# Minibinder variants against a Brevibacterium UspA family protein

The target was a nucleotide-binding universal stress UspA family protein from Brevibacterium.

Target sequence: MTVLCVVNDDDLGREVFGAGQQAATALGTRTVVAAVRGERPNAEFGLEIVTLPEHQDEADAVLDLSIETKAALIVVGVRRRSPVGKFLLGSAAQRIILEAEVPVLTVKEPLHG

Starting binder: SELERLERALDIALPLAEVFEGQDNIVLIVALEEEDEDGGDEDDGRYTLVVFEFSNPDSVFVKEYDLQ

The predicted pose of the binder on its target:
């Protein structure tokens, strides 16, 4: 049983990973990091880092990995679309939410960090 | 089944509510696919999204969404 974090190498990715670690601690389990676009986040954060193939559909890759790692939770980031706080759910995140057999924790991009 | 998915979601949501208390930027979502409601057209995905907000841990709620 794991918590699978979908992480980009940016501030949102750090928020996603942090939330994933807190969730894994609360659930008594571990995180697995799915590194998007071949970028490694910070190796000190993850015990297990899997770089997603750049040519594969991101949602497909994440869903496959969640099955392989027996994820109990998938953590994804939601980017802010406008200064007034509207958020846009990306197509990969939308597919993950609809098709995953486990809950998805969404982490919204903060205005001030 | 859908009940099993919801039960698992509650088992996840309760411990997370203790960790994420007061954080309104974090939401747990479970999508439940509607089955007995399709009146013949199978191209329309209909989903009920169960949404757990942690900004008030006493106020876990359920929302239903159609794709519109």
């Amino acid at each position: 049983m794991t918590v699978l974090c979908v992480v980009n190498d940016d501030d949102l990715g750090r928020e996603v990973f942090g939330a994933g670690q807190q969730a894994a601690t609360a659930l008594g389990t571990r995180t697995v990091v799915a590194a998007v676009r071949g970028e490694r986040p910070n190796a000190e954060f993850g015990l297990e880092i899997v770089t997603l193939p750049e040519h594969q559909d991101e949602a497909d890759a994440v869903l496959d990995l969640s099955i392989e790692t027996k994820a109990a939770l998938i953590v994804v980031g939601v980017r802010r679309r406008s200064p007034v706080g509207k958020f846009l759910l990306g197509s990969a995140a939308q597919r993950i939410i609809l098709e995953a057999e486990v809950p998805v924790l969404t982490v919204k991009e903060p205005l001030h960090g | 089944s859908e009940l099993e998915r919801l039960e698992r979601a509650l088992d996840i949501a309760l411990p997370l509510a203790e960790v994420f208390e007061g954080q309104d930027n974090i939401v747990l979502i479970v999508a439940l696919e509607e089955e007995d409601e399709d009146g013949g057209d199978e191209d329309d995905g209909r989903y009920t999204l169960v949404v757990f907000e942690f900004s008030n841990p006493d106020s876990v709620f359920v929302k239903e969404y159609d794709l519109q």

All structures and binding effects here were computed rather than measured, and could be mistaken.

## p.Arg5Lys + p.Phe61Arg

Arg5, in the binder's helix, grazed target Glu101; Phe61, in its third strand, made no lasting contact. The variant was expected to be a stronger binder and became the baseline. Lys5 rested against target Glu101 and hydrogen-bonded to the Ala100 backbone. Binder Ala9 gained contact with target Pro103 as Val30 lost it. Arg61 stayed clear, suggesting that lysine helped, though neither mutation was tested alone.

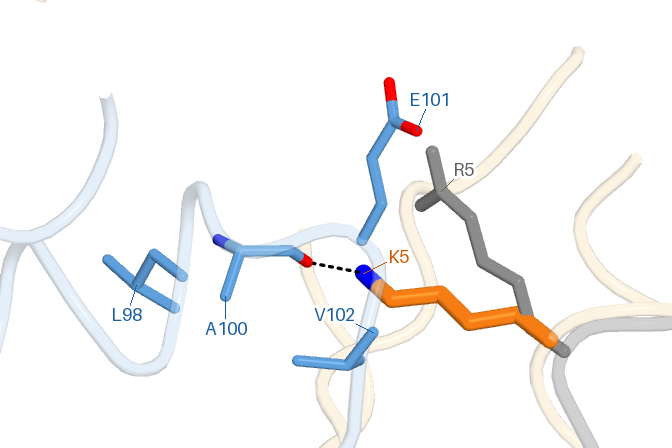
p.Arg5Lys near target Ala100 and Glu101, with the old side chain gray, the new one orange and target residues blue. In every panel, a dashed line is a polar contact in that particular model; a bond that most other predictions lack is treated as absent in the text.

## p.Phe20Tyr + p.Val27Ala

The binder's helical Phe20 touched target Ala19, Gln22, Ala23 and Leu105, while first-strand Val27 formed backbone hydrogen bonds with target Thr106. The modelled interaction weakened. Ala27 kept those bonds. Tyr20 bonded to the target's Ala19 backbone but lost Ala23, perhaps trading away useful nonpolar contact.

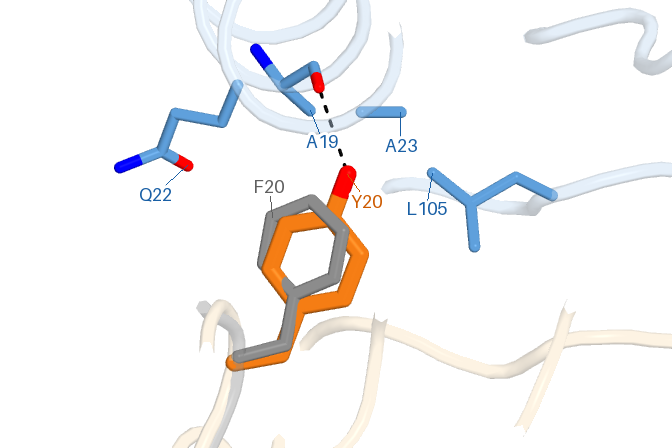
p.Phe20Tyr with target Ala19, Gln22, Ala23 and Leu105.

## p.Val19Ile + p.Leu28Arg

Binder Val19, in the helix, met target Ala26; Leu28, in the first strand, lay against target Pro103 and Leu105. This variant scored far below the baseline and could not be placed reliably. Putting a charge on a hydrophobic patch was the likelier cause.

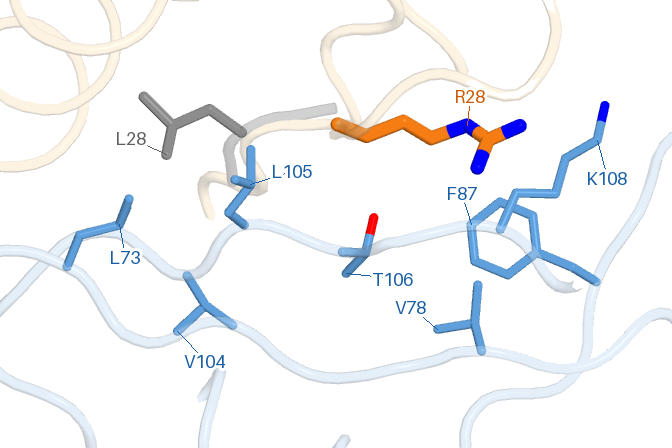
p.Leu28Arg with target residues including Leu73, Val104 and Leu105.

## p.Pro15Ala + p.Leu67Phe

Pro15, in the binder's helix, contacted target Ala26 and Leu27, and third-strand Leu67 brushed target Leu98. The pair was predicted to strengthen binding and was carried forward as the baseline. Phe67 reached both Gln94 and Leu98 on the target, while Ala15 only skimmed the old partners. Broader ring contact or removing proline from a helix could have helped.

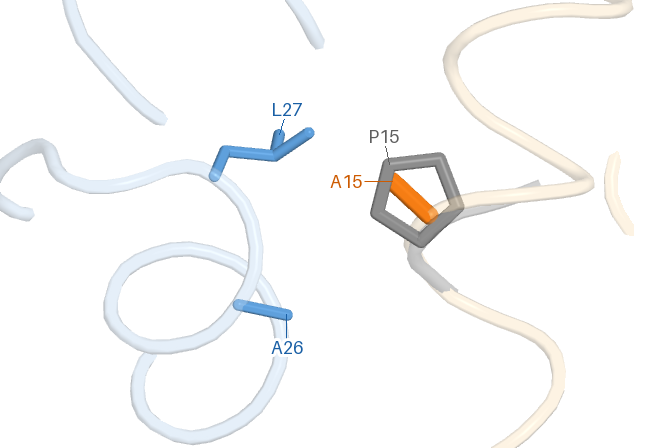
p.Pro15Ala with target Ala26 and Leu27.

## p.Tyr47Leu + p.Phe54Leu

The binder's second-strand Tyr47 leaned on target Leu98, and loop residue Phe54 grazed target Leu105. The modelled interaction became much weaker. Both leucines kept those contacts, but binder Ala31 lost target Ile97 and Phe67 lost target Gln94. The original rings may have supported neighbouring binder residues.

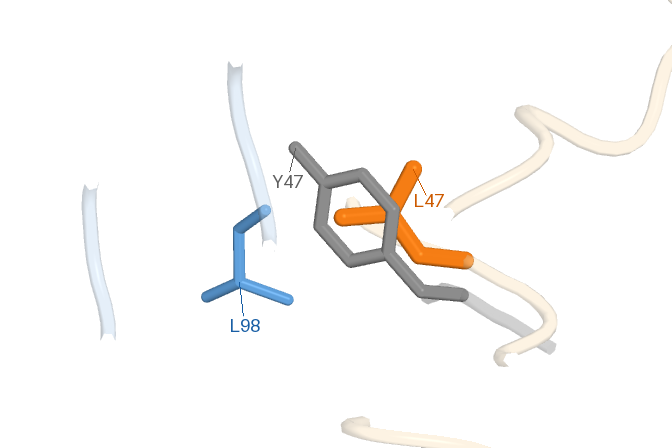
p.Tyr47Leu with target Leu98.

## p.Phe20Lys + p.Phe67Glu

Binder Phe20 bridged a target helix and strand residue Leu105; Phe67 covered target Gln94 and Leu98. A much weaker binder was expected. Lys20 retained only target Gln22, adding a hydrogen bond, and Glu67 only Leu98. Charged side chains probably suited these largely nonpolar sites poorly.

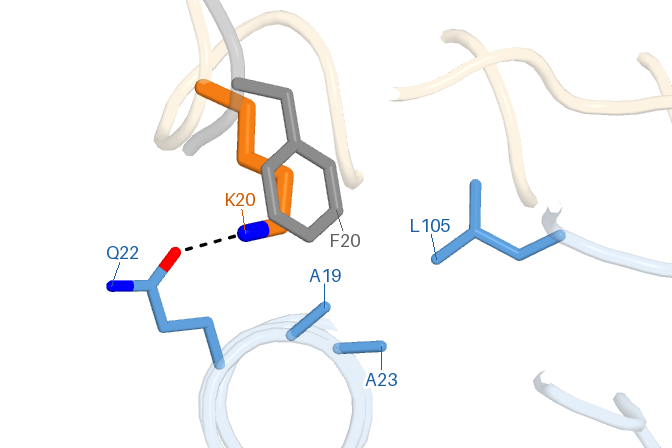
p.Phe20Lys with target Ala19, Gln22, Ala23 and Leu105.

## p.Ile12Phe + p.Leu16Tyr

In the binder's helix, Ile12 touched target Pro103 and Leu16 touched target Ala23. The variant fell far below the baseline in predicted binding. Both rings gained partners, including target Leu27 and Leu73, but binder Phe20 lost target Ala23. The extra bulk may have disturbed the helix's fit.

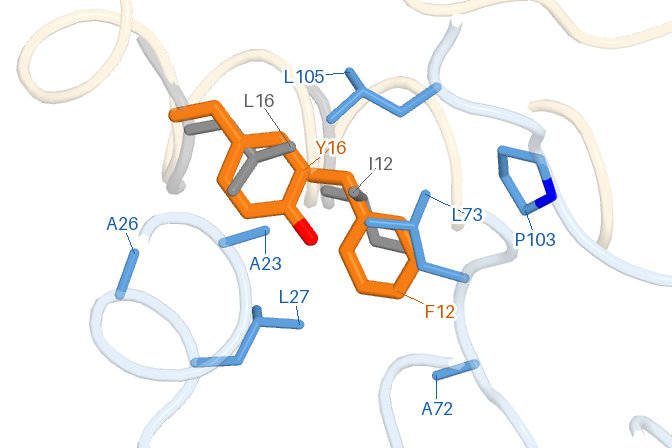
p.Ile12Phe + p.Leu16Tyr with target Ala23, Leu27, Leu73 and Pro103.

## p.Val27Gly + p.Phe67Val

Binder Val27 paired through its backbone with target Thr106, and Phe67 met target Gln94 and Leu98. These mutations were predicted to weaken binding. Gly27 preserved the pairing, but Val67 lost both partners. Valine was probably too short, and glycine may have loosened the strand.

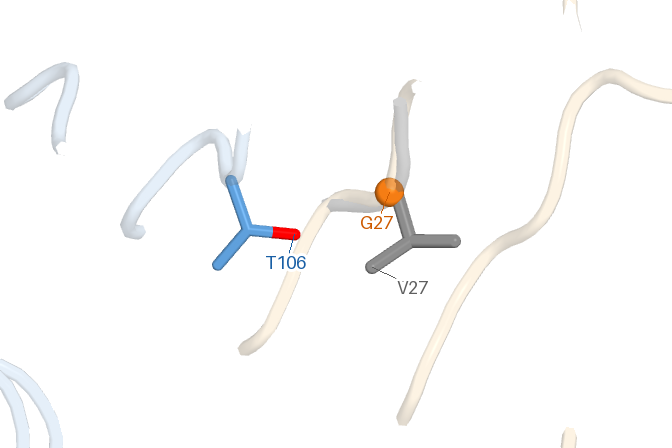
p.Val27Gly with target Thr106.

## p.Leu28Tyr + p.Leu49His

Binder Leu28 sat on target Pro103 and Leu105; second-strand Leu49 lightly touched target Ile97 and Leu98. The modelled interaction weakened sharply. His49 remained peripheral and Tyr28 added target Leu73, but binder Lys5 and Ala9 lost their contacts. Tyrosine may have crowded the helix, or histidine unsettled the binder's sheet.

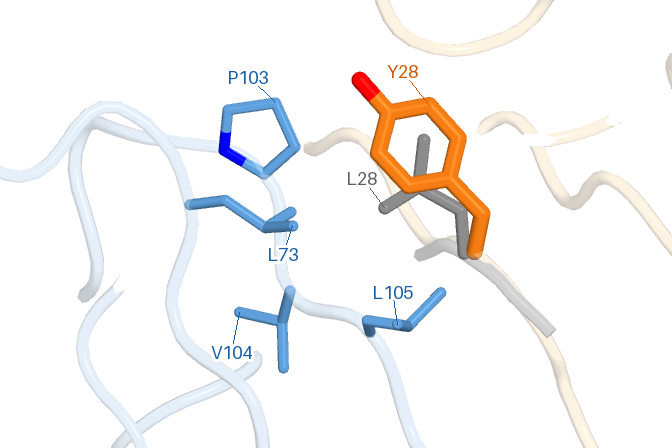
p.Leu28Tyr with target Leu73, Pro103 and Leu105.

## p.Lys5Tyr + p.Ile29Gln

Binder Lys5 engaged target Ala100 and Glu101. First-strand Ile29 touched target Ile97 and Thr106 and paired with the Val104 backbone. The variant scored below the baseline. Tyr5 additionally reached target Val102 and Pro103, and Gln29 exchanged packing for a hydrogen bond at Thr106. These gains possibly failed to offset losing a charge near Glu101 or a hydrophobic group beside Ile97.

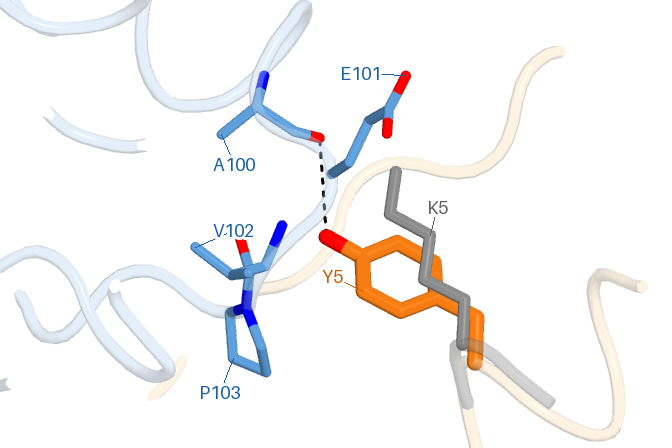
p.Lys5Tyr with target Ala100, Glu101, Val102 and Pro103.

## p.Ala15Glu + p.Phe67Tyr

Binder Ala15 skimmed target Ala26 and Leu27, while Phe67 lay against target Gln94 and Leu98. Predicted binding was essentially unchanged, and the baseline stayed. Glu15 contacted target Leu27; Tyr67 kept Leu98 and hydrogen-bonded to Gln94. Either ring seemed acceptable, although opposing effects could have cancelled.

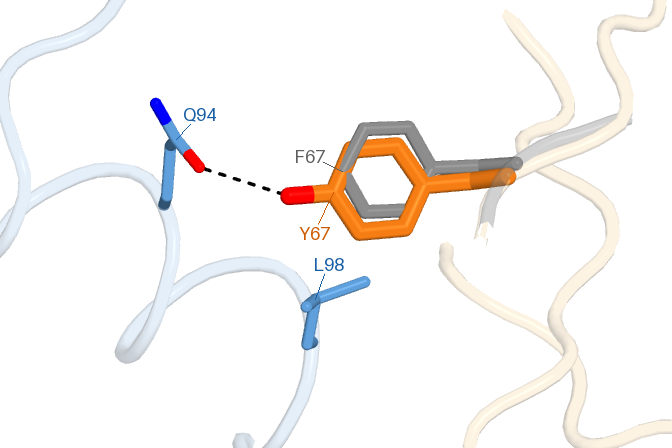
p.Phe67Tyr with target Gln94 and Leu98.

## p.Ala31Pro + p.Phe67Asn

First-strand Ala31 of the binder nestled against target Ile97 and Leu98, and Phe67 against Gln94 and Leu98. This variant was expected to be a far weaker binder. Pro31 kept its partners, but Asn67, Lys5 and Ala9 lost theirs. Proline may have distorted the strand, compounding the loss of the ring.

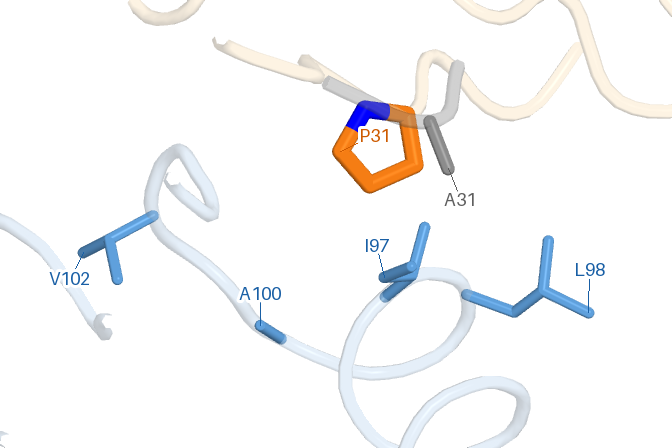
p.Ala31Pro with target Ile97 and Leu98.

## p.Val27Thr + p.Leu49Arg

Binder Val27 was backbone-bonded to target Thr106, and Leu49 brushed target Ile97 and Leu98. The pair was predicted to weaken binding greatly. Thr27 maintained the bonds, and Arg49 made no lasting contact. These small differences did not explain the drop; leucine may have supported the binder's own fold.

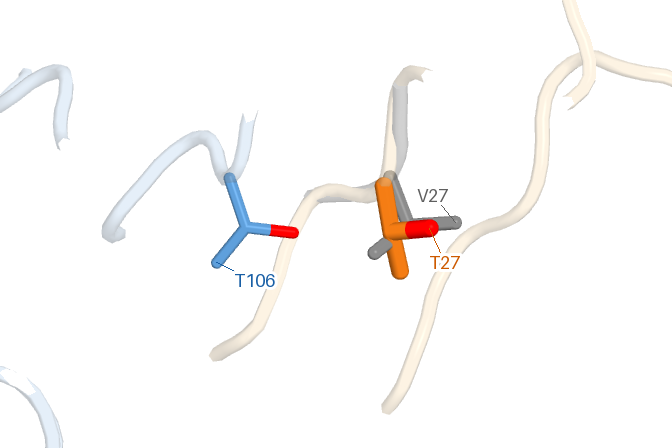
p.Val27Thr with target Thr106.

## p.Lys5Arg + p.Leu49Pro

Binder Lys5 bonded to the target's Ala100 backbone and touched Glu101; Leu49 bordered target Ile97 and Leu98. The variant scored well below the baseline. Arg5 added a bond to the Glu101 backbone, Pro49 lost contact, and binder Tyr65 and Phe67 reached target Leu89. Proline, lacking a backbone hydrogen-bond donor, plausibly deformed the sheet.

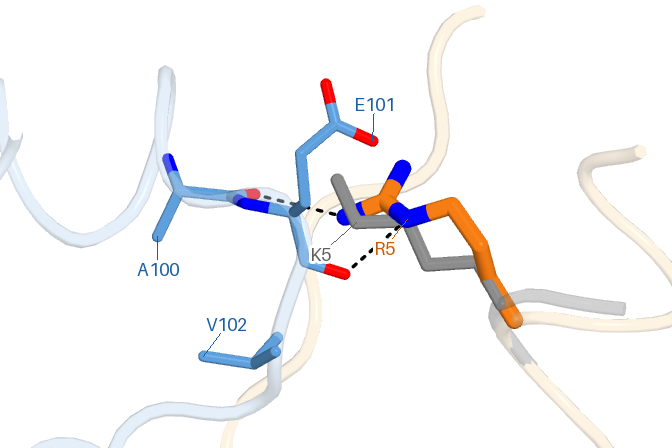
p.Lys5Arg with target Ala100, Glu101 and Val102.

## p.Ala9Leu + p.Val19His

Along the binder's helix, Ala9 met target Pro103 and Val19 met target Gln22. The modelled interaction got much weaker. His19 touched target Ala26 instead. Leu9 only grazed Pro103, which binder Ile12 lost and Arg8 gained, suggesting that the larger side chains shifted the helix.

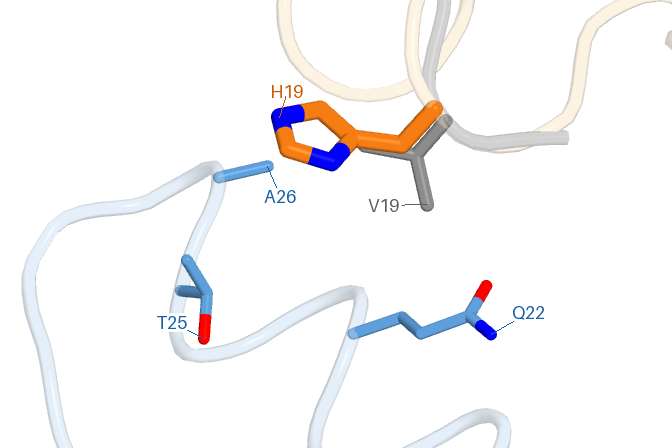
p.Val19His with target Gln22, Thr25 and Ala26.

## p.Phe20Asn + p.Ala31Phe

Binder Phe20 contacted target Ala19, Gln22, Ala23 and Leu105, and Ala31 adjoined target Ile97 and Leu98. A weaker binder was expected. Asn20 merely brushed Gln22. Phe31 kept its partners but apparently displaced binder Tyr47 and Phe67, which both lost target Leu98.

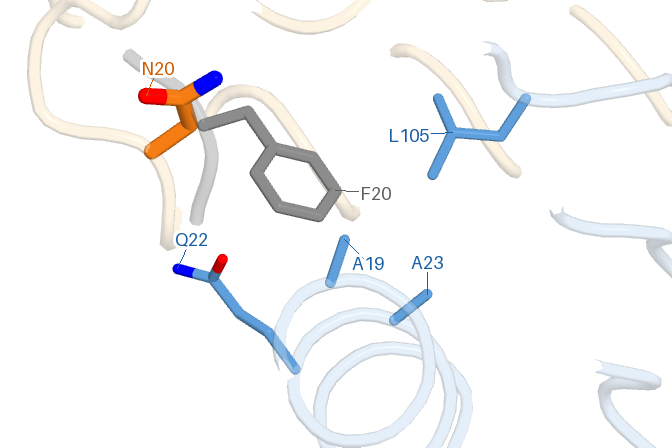
p.Phe20Asn with target Ala19, Gln22, Ala23 and Leu105.

## p.Phe20His + p.Val30Ile

Binder Phe20 spanned the target's Ala19 to Ala23 stretch and Leu105; first-strand Val30 grazed target Pro103. Predicted binding weakened. Ile30 met Pro103 more fully, and His20 hydrogen-bonded to target Gln22 but lost Ala23 and Leu105. The smaller, polar ring probably covered this patch less well.

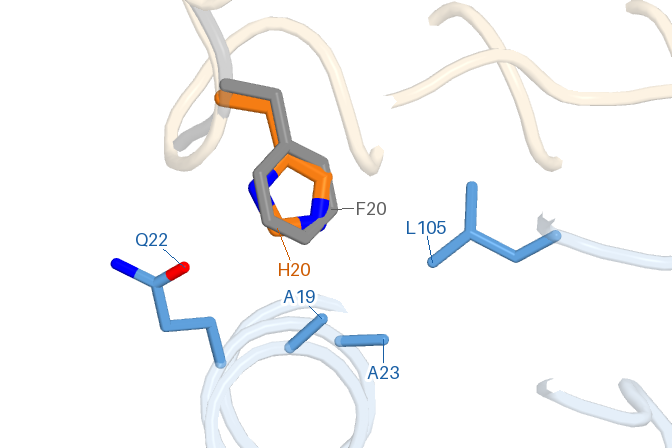
p.Phe20His with target Ala19, Gln22, Ala23 and Leu105.

## p.Leu28Arg + p.Phe67Thr

Binder Leu28 covered target Pro103 and Leu105, and Phe67 covered target Gln94 and Leu98. The variant scored far below the baseline, with no dependable binding arrangement. Both Arg28 variants ended this way, implicating the charge, although each carried another mutation.

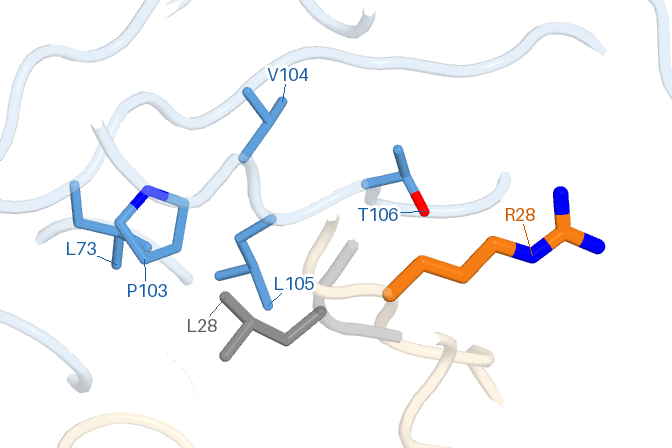
p.Leu28Arg with target Leu73, Pro103 and Leu105.

## p.Ala9Ser + p.Leu16Asp

The binder's helical Ala9 and Leu16 touched target Pro103 and Ala23, respectively. The mutations were predicted to weaken binding severely, and the binder's placement became uncertain. Aspartate facing a nonpolar surface was the likelier culprit.

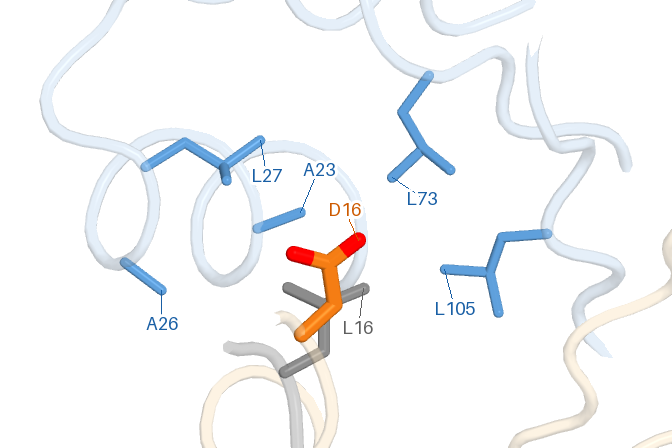
p.Leu16Asp with target Ala23, Leu27, Leu73 and Leu105.

## Final design and target preferences

The best design carried p.Arg5Lys + p.Pro15Ala + p.Phe61Arg + p.Leu67Phe. It was expected to be a much stronger binder than the start, and its interface was modelled with confidence.

Final binder: SELEKLERALDIALALAEVFEGQDNIVLIVALEEEDEDGGDEDDGRYTLVVFEFSNPDSVRVKEYDFQ

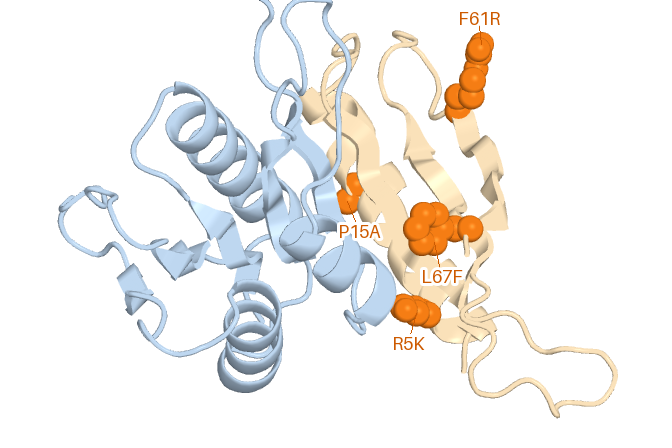
The final complex, with the target pale blue, the binder pale orange and mutated side chains as orange spheres.

The predictions favored a binder strand pairing with the target's, through backbone bonds from Asn25, Val27 and Ile29 to target Lys108, Thr106 and Val104. Hydrophobic Ile26, Leu28 and Ile29 supplied the packing beside it.

On the binder's helix, they favored Phe20 across target Ala23 and Leu105, aliphatic residues at 12, 16 and 19, small Ala9 against target Pro103, and Lys5 near target Glu101. Around target Leu98, they favored small Ala31, Tyr47, Leu49 despite its light contact, and phenylalanine or tyrosine at 67.

Variants with charges at binder positions 16, 20, 28 or 49, strand prolines, or extra bulk at 9, 12, 16, 28 or 31 were all predicted to bind more weakly, and added hydrogen bonds did not make up for lost nonpolar contact. Because mutations always came in pairs, each single-position preference remained an inference.